Side-chain swaps in a minibinder against a Marinomonas acyl carrier protein

This site on the acyl carrier protein from Marinomonas posed a mixed chemical problem. Exposed leucine, isoleucine and tyrosine side chains lay beside a serine and a group of carboxylates, so a binder had to cover nonpolar surface while leaving the polar groups either paired or open to water. All structures and binding outcomes described here were computed, and none was measured in an experiment.

Target sequence: MKNITRNEIRALIREILEKNNDTNHIGDDDALISSGRLDSLDIAELMIYLQDEYGINTANSDPDFYNKLDSIESITQYINQHN

Starting minibinder, 94 residues: SPLSPEERRRRRDNLILEQGIMPHLQRLVGLSFEEADEVVAAIANGIGLEEARRRFPRAVPEVLSLARRFRRRNGLPPLPDEELFEDIARRLAQ

In silico complex, binder last:
Amino acid sequence: MKNITRNEIRALIREILEKNNDTNHIGDDDALISSGRLDSLDIAELMIYLQDEYGINTANSDPDFYNKLDSIESITQYINQHN
Amino acid sequence: SPLSPEERRRRRDNLILEQGIMPHLQRLVGLSFEEADEVVAAIANGIGLEEARRRFPRAVPEVLSLARRFRRRNGLPPLPDEELFEDIARRLAQ
Repeated sequence: MKNITRNEIRALIREILEKNNDTNHIGDDDALISSGRLDSLDIAELMIYLQDEYGINTANSDPDFYNKLDSIESITQYINQHN
Repeated sequence: SPLSPEERRRRRDNLILEQGIMPHLQRLVGLSFEEADEVVAAIANGIGLEEARRRFPRAVPEVLSLARRFRRRNGLPPLPDEELFEDIARRLAQ
């Protein structure tokens, strides 16, 4: 599973939001982390999922890494560029 | 020898907690990566709660807060601070 579709990222994000009782609409460019809809545990779960399912090195040493993952769109682009 | 499904879930949960603590401290307390790593390492190496509070007075309350959220999300009963801190230390040491 080298590439991920946007639909797969949407499903992952909606699953996380549903666990948080957040049933609000989420568009591909809507803020996730900066809006507070995802917290630190959600970010960690996302990072581990990406590593396990796509073999992506989610580099913890990059201080800007979390700013790059603020929407479904940016997550999809990041995964496909670093695949 | 492969891990049982229960062992694999436990390791994944511990990893989620450990990796959640790092950005939590960086974002909410304003620690550098290295400062946050120092807190995690001290807890994993068995620093006691009262010593941790003296050494990391801004970080320890936030670690406990995140751990309470972690337990709630996983359907685990709440723990008083000392037991909660010991549980965190055990999970981080693995």

The starting binder met the site mainly through helices 1 and 4. On helix 1, Leu15, Ile16 and Gln19 lay against target Ile48, and Arg12 paired with target Asp52. Further along, binder Pro23, His24 and Arg27 covered the region of target Ser40, Ile33 and Tyr66. On helix 4, Leu66, Arg69, Phe70 and Arg73 surrounded target Leu41, with the arginines also reaching nearby carboxylates. Each design was made from, and compared with, the best one so far, called the reference. The starting binder was the first reference.

1. The swap His24→Asp replaced a helix 1 residue that rested against target Ser40 and hydrogen-bonded to it. Predicted binding was essentially unchanged, and the reference was kept. Asp24 retained a hydrogen bond to the serine but lost the packing and a backbone hydrogen bond. Meanwhile, binder Gly20 gained a backbone hydrogen bond to that serine and binder Arg12 met target Ile48, so gains and losses may have balanced.

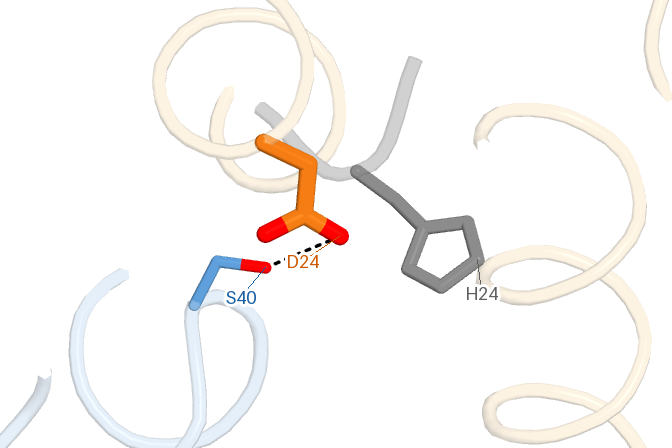
His24→Asp beside target Ser40, with the old side chain in gray, the new one in orange and the target in blue. In every panel, a dashed line is a polar contact in that particular model; a bond that most other predictions lack is treated as absent in the text.

2. Leu28→Arg on helix 1 was combined with Leu66→Val on helix 4. Leu28 had no persistent contact with the target, whereas Leu66 lay against target Leu41. Predicted affinity was higher, and this design became the reference. Val66 still touched Leu41, and Arg28 stayed off the interface. New hydrogen bonds linked binder Gln19 to target Asn60 and the binder Gly20 backbone to target Ser40. The smaller valine may have let the helices settle differently, or the added positive charge may have suited the acidic target, but neither swap was tested alone.

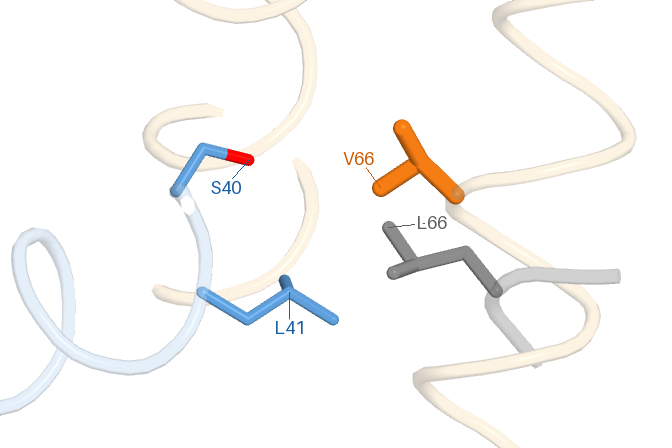
Leu66→Val with target Ser40 and Leu41.

3. His24→Asp was paired with Glu86→Ala on helix 5. In the new reference, His24 only grazed target Ser40, and Glu86 made no lasting target contact. Predicted binding stayed about level, and neither swap was retained. Asp24 hydrogen-bonded to Ser40, Ala86 remained clear of the target, and the bond from binder Gln19 to target Asn60 disappeared. One polar contact may simply have offset another.

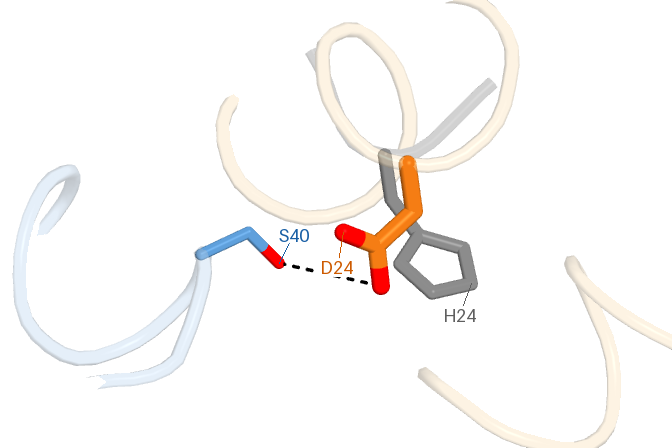
His24→Asp next to target Ser40.

4. Ile16→Trp and Phe70→Ala altered both contact helices. Ile16 had rested on target Glu45 and Ile48, and Phe70 on target Leu41. The design was a far poorer predicted binder and was discarded. It could not be placed reliably on the target, so its contacts were unknown. A bulky indole could have crowded the target helix, and alanine could have left Leu41 uncovered, but their contributions could not be separated here.

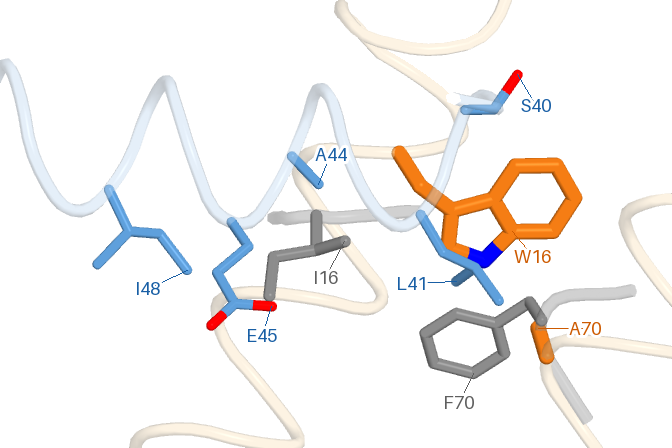
Ile16→Trp and Phe70→Ala with target Ser40, Leu41, Ala44, Glu45 and Ile48.

5. Gln19→Asn and Gly20→Phe changed adjacent residues of helix 1. Gln19 had touched target Ile48 and hydrogen-bonded to target Asn60, while the Gly20 backbone had bonded to target Ser40. Predicted binding was greatly reduced, and the reference stood. No dependable binding arrangement emerged. Glycine lets a helix approach its partner closely, so a phenyl ring there may have found no room, although the shorter side chain at position 19 could also have contributed.

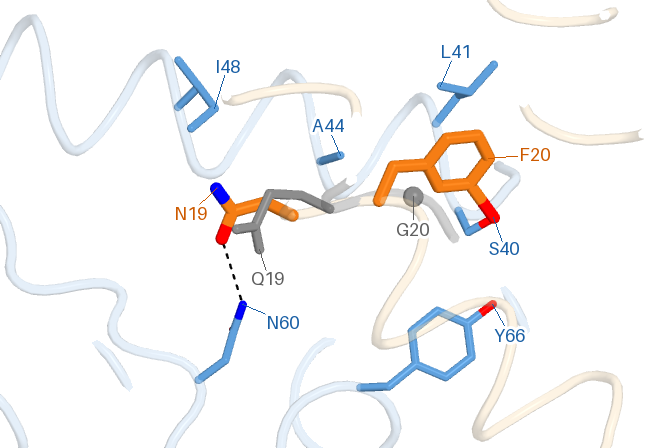
Gln19→Asn and Gly20→Phe among target Ser40, Leu41, Ala44, Ile48, Asn60 and Tyr66.

6. Glu86→Ala was made alone, at a helix 5 position with no sustained target contact. Predicted affinity was about the same, and the swap was not adopted. Alanine made no contact either. Removing a negative charge away from the interface apparently did little, even against an acidic target.

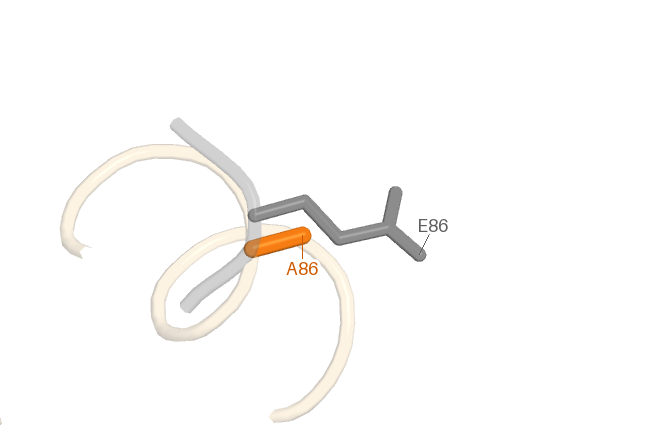
Glu86→Ala, with no target residue near enough to be shown.

7. Phe70→Val replaced the helix 4 ring that lay against target Leu41. This single swap was predicted to weaken binding greatly and was rejected. Val70 no longer reached the target, and the binder shifted. Binder Arg73 lost its salt bridge to target Asp39, and binder Gln19 and Gly20 lost their hydrogen bonds. New contacts, from binder Arg8, Ile16 and His24 to target Glu53, Ala44 and Leu41 respectively, did not compensate. The phenyl ring therefore seemed to hold the wider interface in position, which a short, branched side chain could not do.

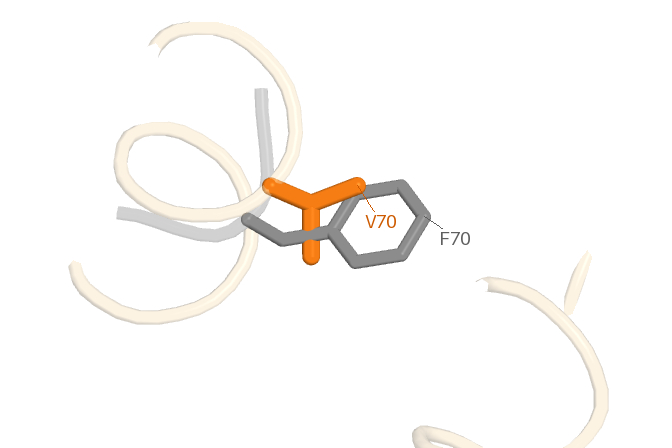
Phe70→Val, with the earlier binder superimposed on the new pose and no target residue close enough to be drawn.

8. His24→Phe and Gln26→Trp put larger aromatic groups on helix 1. His24 had brushed target Ser40, and Gln26 had made only marginal contact with target Pro63. Predicted affinity was much lower, so the reference remained. Phe24 lay against Ser40, Trp26 skimmed target Asn60 and Tyr66, and binder Arg27 came away from target Ile33. The added bulk may have displaced this part of the helix, and phenylalanine offered the serine hydroxyl no ordinary hydrogen-bond partner. Either swap could have been responsible.

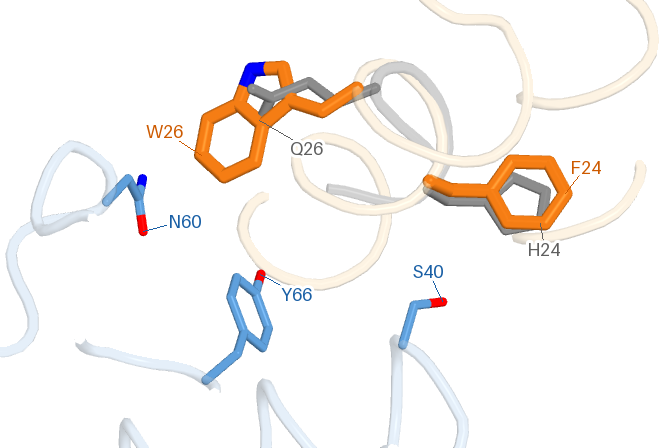
His24→Phe and Gln26→Trp near target Ser40, Asn60 and Tyr66, with the earlier binder superimposed on the new pose.

9. Gln26→Asn accompanied Phe70→Arg. The glutamine had lightly touched target Pro63, and the phenylalanine had covered target Leu41. Predicted binding was reduced, and both swaps were dropped. Asn26 only grazed target Pro63 and Asn67. Arg70 still lay against Leu41, which gained contact with binder Arg69 but lost it with binder Arg73, and binder Arg12 met target Tyr49. The penalty was smaller than with Val70, suggesting that arginine's long chain supplied some of the ring's reach, though the swap at position 26 complicated the comparison.

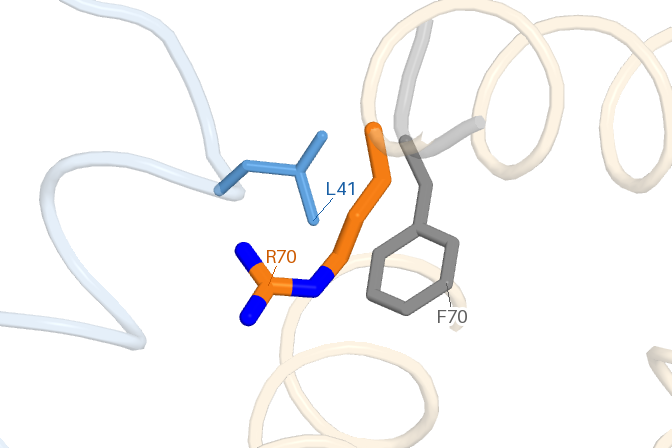
Phe70→Arg beside target Leu41.

10. Arg12→Lys and Leu15→Tyr replaced helix 1 residues that both touched target Ile48 in the reference. The result was a poorer predicted binder, which was not carried forward. Both new side chains still met Ile48, but further away binder Arg27 lost target Ile33 and binder Phe33, on helix 2, lost target Pro63. The local contacts did not explain the decline, although a small tilt of helix 1 might have caused the distant losses.

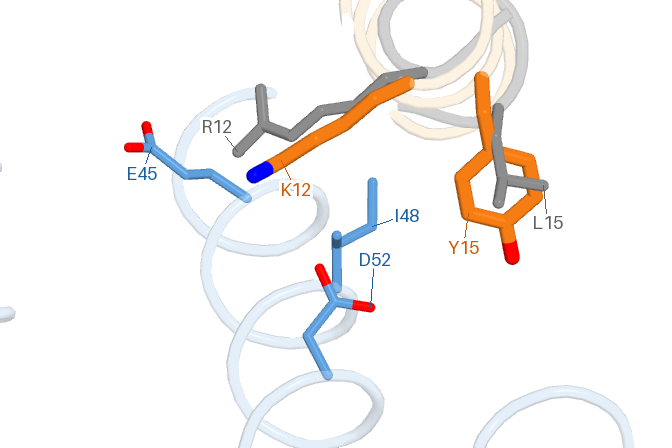
Arg12→Lys and Leu15→Tyr with target Glu45, Ile48 and Asp52.

11. Arg27→Tyr and Arg73→Trp exchanged positive charges for aromatic rings. Arg27 had rested on target Ile33. Arg73 had formed salt bridges with target Asp39, Asp42 and Glu45 while lying along Leu41 and Asp42. Predicted affinity was lower, and the reference was retained. Tyr27 lay against target Tyr66, whereas Trp73 made only glancing contact with target Asn20, Leu41 and Asp42. Binder Arg69 gained packing against target Asp39, and binder Phe33 left target Pro63. Loss of the salt bridges was a plausible cause, since an indole cannot balance a carboxylate's charge, but the swap at position 73 was not isolated.

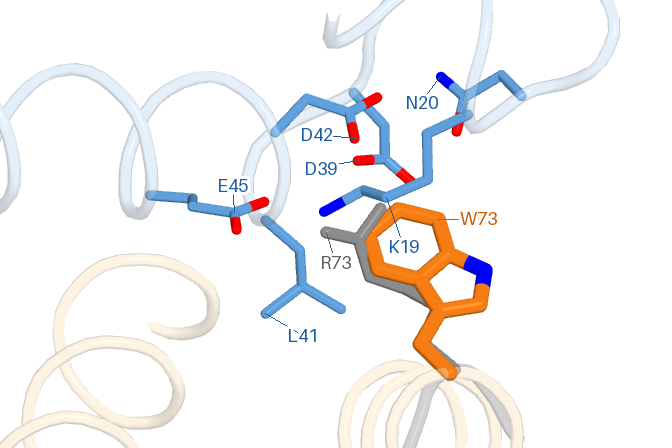
Arg73→Trp with target Asn20, Asp39, Leu41, Asp42 and Glu45.

12. Gly20→Leu was combined with Arg73→Lys. Gly20 had made the backbone hydrogen bond to target Ser40, and Arg73 had engaged target Leu41 and the carboxylates around it. The pair was predicted to weaken binding severely and was set aside. The modelled complex was too uncertain for contacts to be assigned. Lysine kept the charge, though not arginine's broad hydrogen-bonding group. As design 5 had also enlarged position 20 with a similar result, crowding there was a reasonable but unproven explanation.

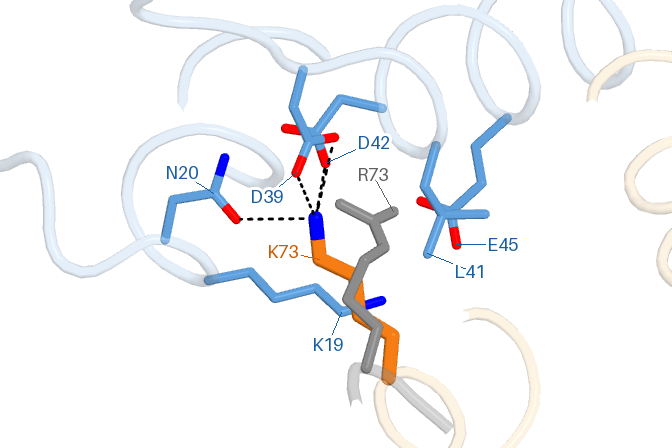
Arg73→Lys with target Asp39, Leu41, Asp42 and Glu45, and nearby Lys19 and Asn20.

13. His24→Asp was made alone in the current reference, where the histidine scarcely reached target Ser40. Predicted binding was effectively unchanged, and histidine stayed. Asp24 again hydrogen-bonded to the serine. Any benefit may have been cancelled by the cost of bringing another carboxylate toward an acidic surface.

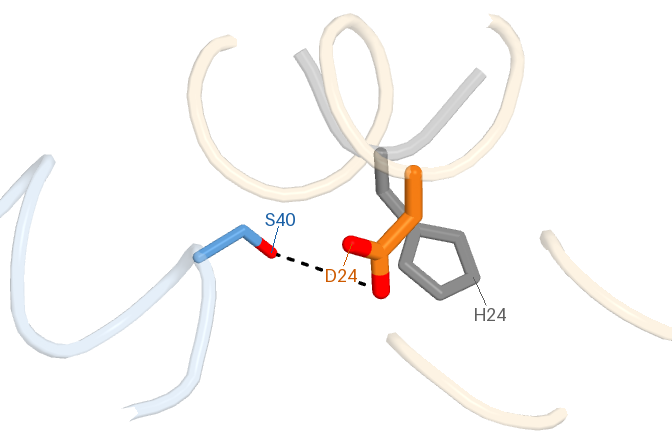
His24→Asp and target Ser40.

14. Asp37→Gly removed a helix 2 side chain that had no regular contact with the target. Predicted affinity hardly moved, and the reference was kept. Gly37 also stayed off the interface. The hydrogen bond from binder Gln19 to target Asn60 was lost, which suggested that it contributed little.

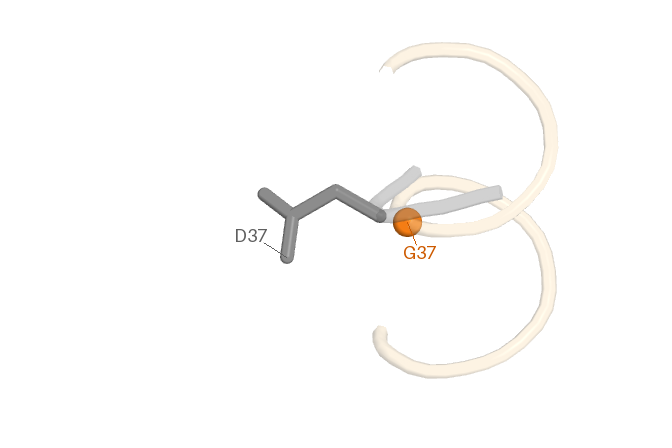
Asp37→Gly, with no target residue within drawing range.

15. Pro23→Val replaced a helix 1 residue that lay against target Tyr66. Predicted binding was greatly improved, and this design became the reference. Val23 kept the tyrosine contact and also reached target Ser40 and Ile43, while binder His24 now pressed against Ser40 and hydrogen-bonded to it. Binder Leu15 left target Ile48, and the hydrogen bonds of binder Gln19 and Gly20 were lost. Valine's branched side chain probably filled the nonpolar space between Ile43 and Tyr66 more fully. It also supplied the backbone amide hydrogen that proline lacks, which may have steadied the helix.

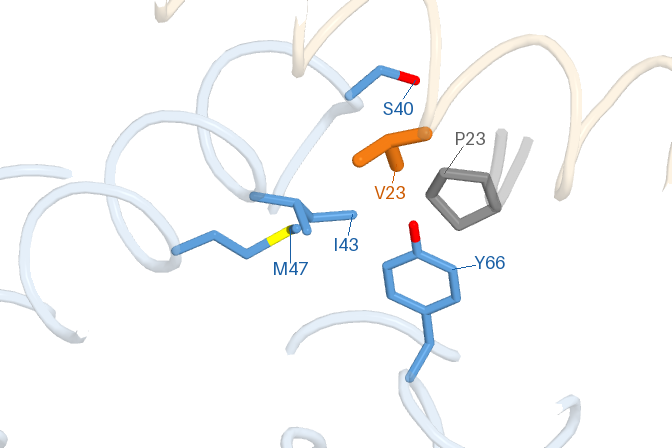
Pro23→Val with target Ser40, Ile43, Met47 and Tyr66.

16. Ala67→Gly changed a helix 4 residue without a stable target contact. The design was a comparable predicted binder and did not replace the reference. Gly67 made no contact either, so the methyl group appeared unimportant to the interface, despite lying next to binder Val66.

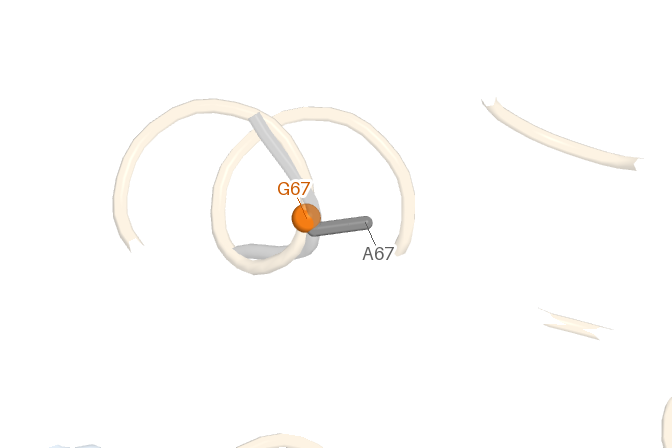
Ala67→Gly, with no target residue close enough to appear.

17. Arg10→Glu and His24→Asp were made together on helix 1. Arg10 had no consistent target contact, while His24 both touched and hydrogen-bonded to target Ser40. Predicted binding was about unchanged, and neither swap was kept. Glu10 stayed away from the target, Asp24 preserved both kinds of contact with Ser40, and binder Arg69 gained a hydrogen bond to the same serine. Aspartate again seemed an adequate substitute for histidine, with no clear advantage.

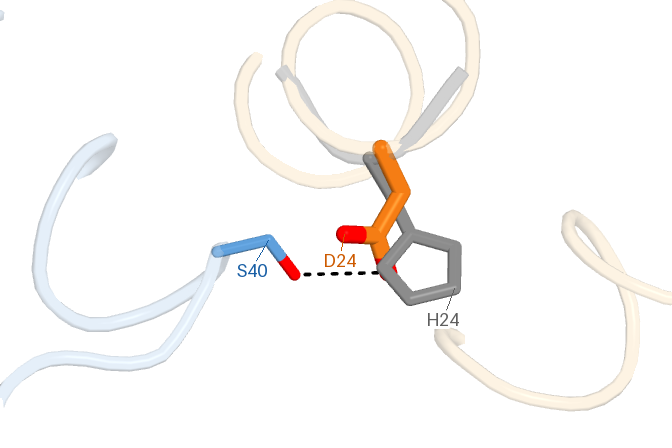
His24→Asp alongside target Ser40.

The best binder overall was design 15, which carried Pro23→Val together with Leu28→Arg and Leu66→Val from design 2. Its predicted affinity was much higher than that of the starting binder, and its interface was modelled with confidence.

Final sequence: SPLSPEERRRRRDNLILEQGIMVHLQRRVGLSFEEADEVVAAIANGIGLEEARRRFPRAVPEVLSVARRFRRRNGLPPLPDEELFEDIARRLAQ

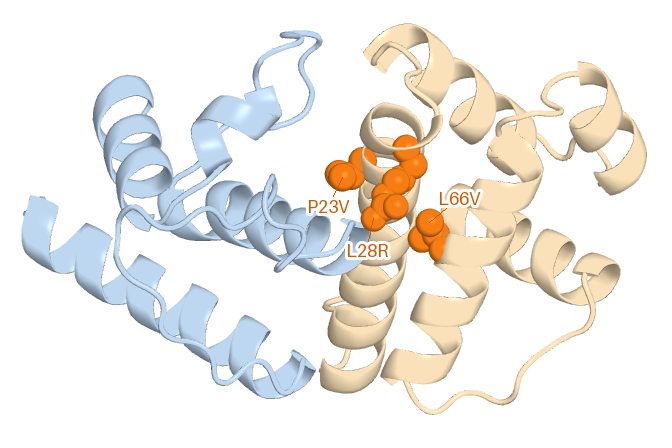
The whole final complex, with the target in pale blue, the binder in pale orange and the side chains that differ from the start as orange spheres.

Overall, the predictions favored well-fitted nonpolar contacts bordered by positive charge. The clearest preferences were for valine at binder position 23, against target Ser40, Ile43 and Tyr66, and for phenylalanine at position 70, which covered target Leu41 alongside binder Val66. In the best model, binder Ile16 and Gln19 covered target Ile48, binder Arg27 lay on target Ile33 and Tyr66, and binder Phe33 met the target loop from Ala59 to Ser61. Binder arginines paired with the target's acids: Arg12 with Asp52, Arg69 with Asp39, and Arg73 with Asp39 and Asp42. At binder position 24, either histidine or aspartate served as a polar partner for target Ser40.

The predictions disfavored a short side chain at binder position 70. On the weaker evidence of paired swaps, they also disfavored enlarging Gly20, adding aromatic bulk along the contact face of helix 1, and replacing Arg73. Single swaps away from the interface, or an extra hydrogen bond alone, left predicted binding much as it was.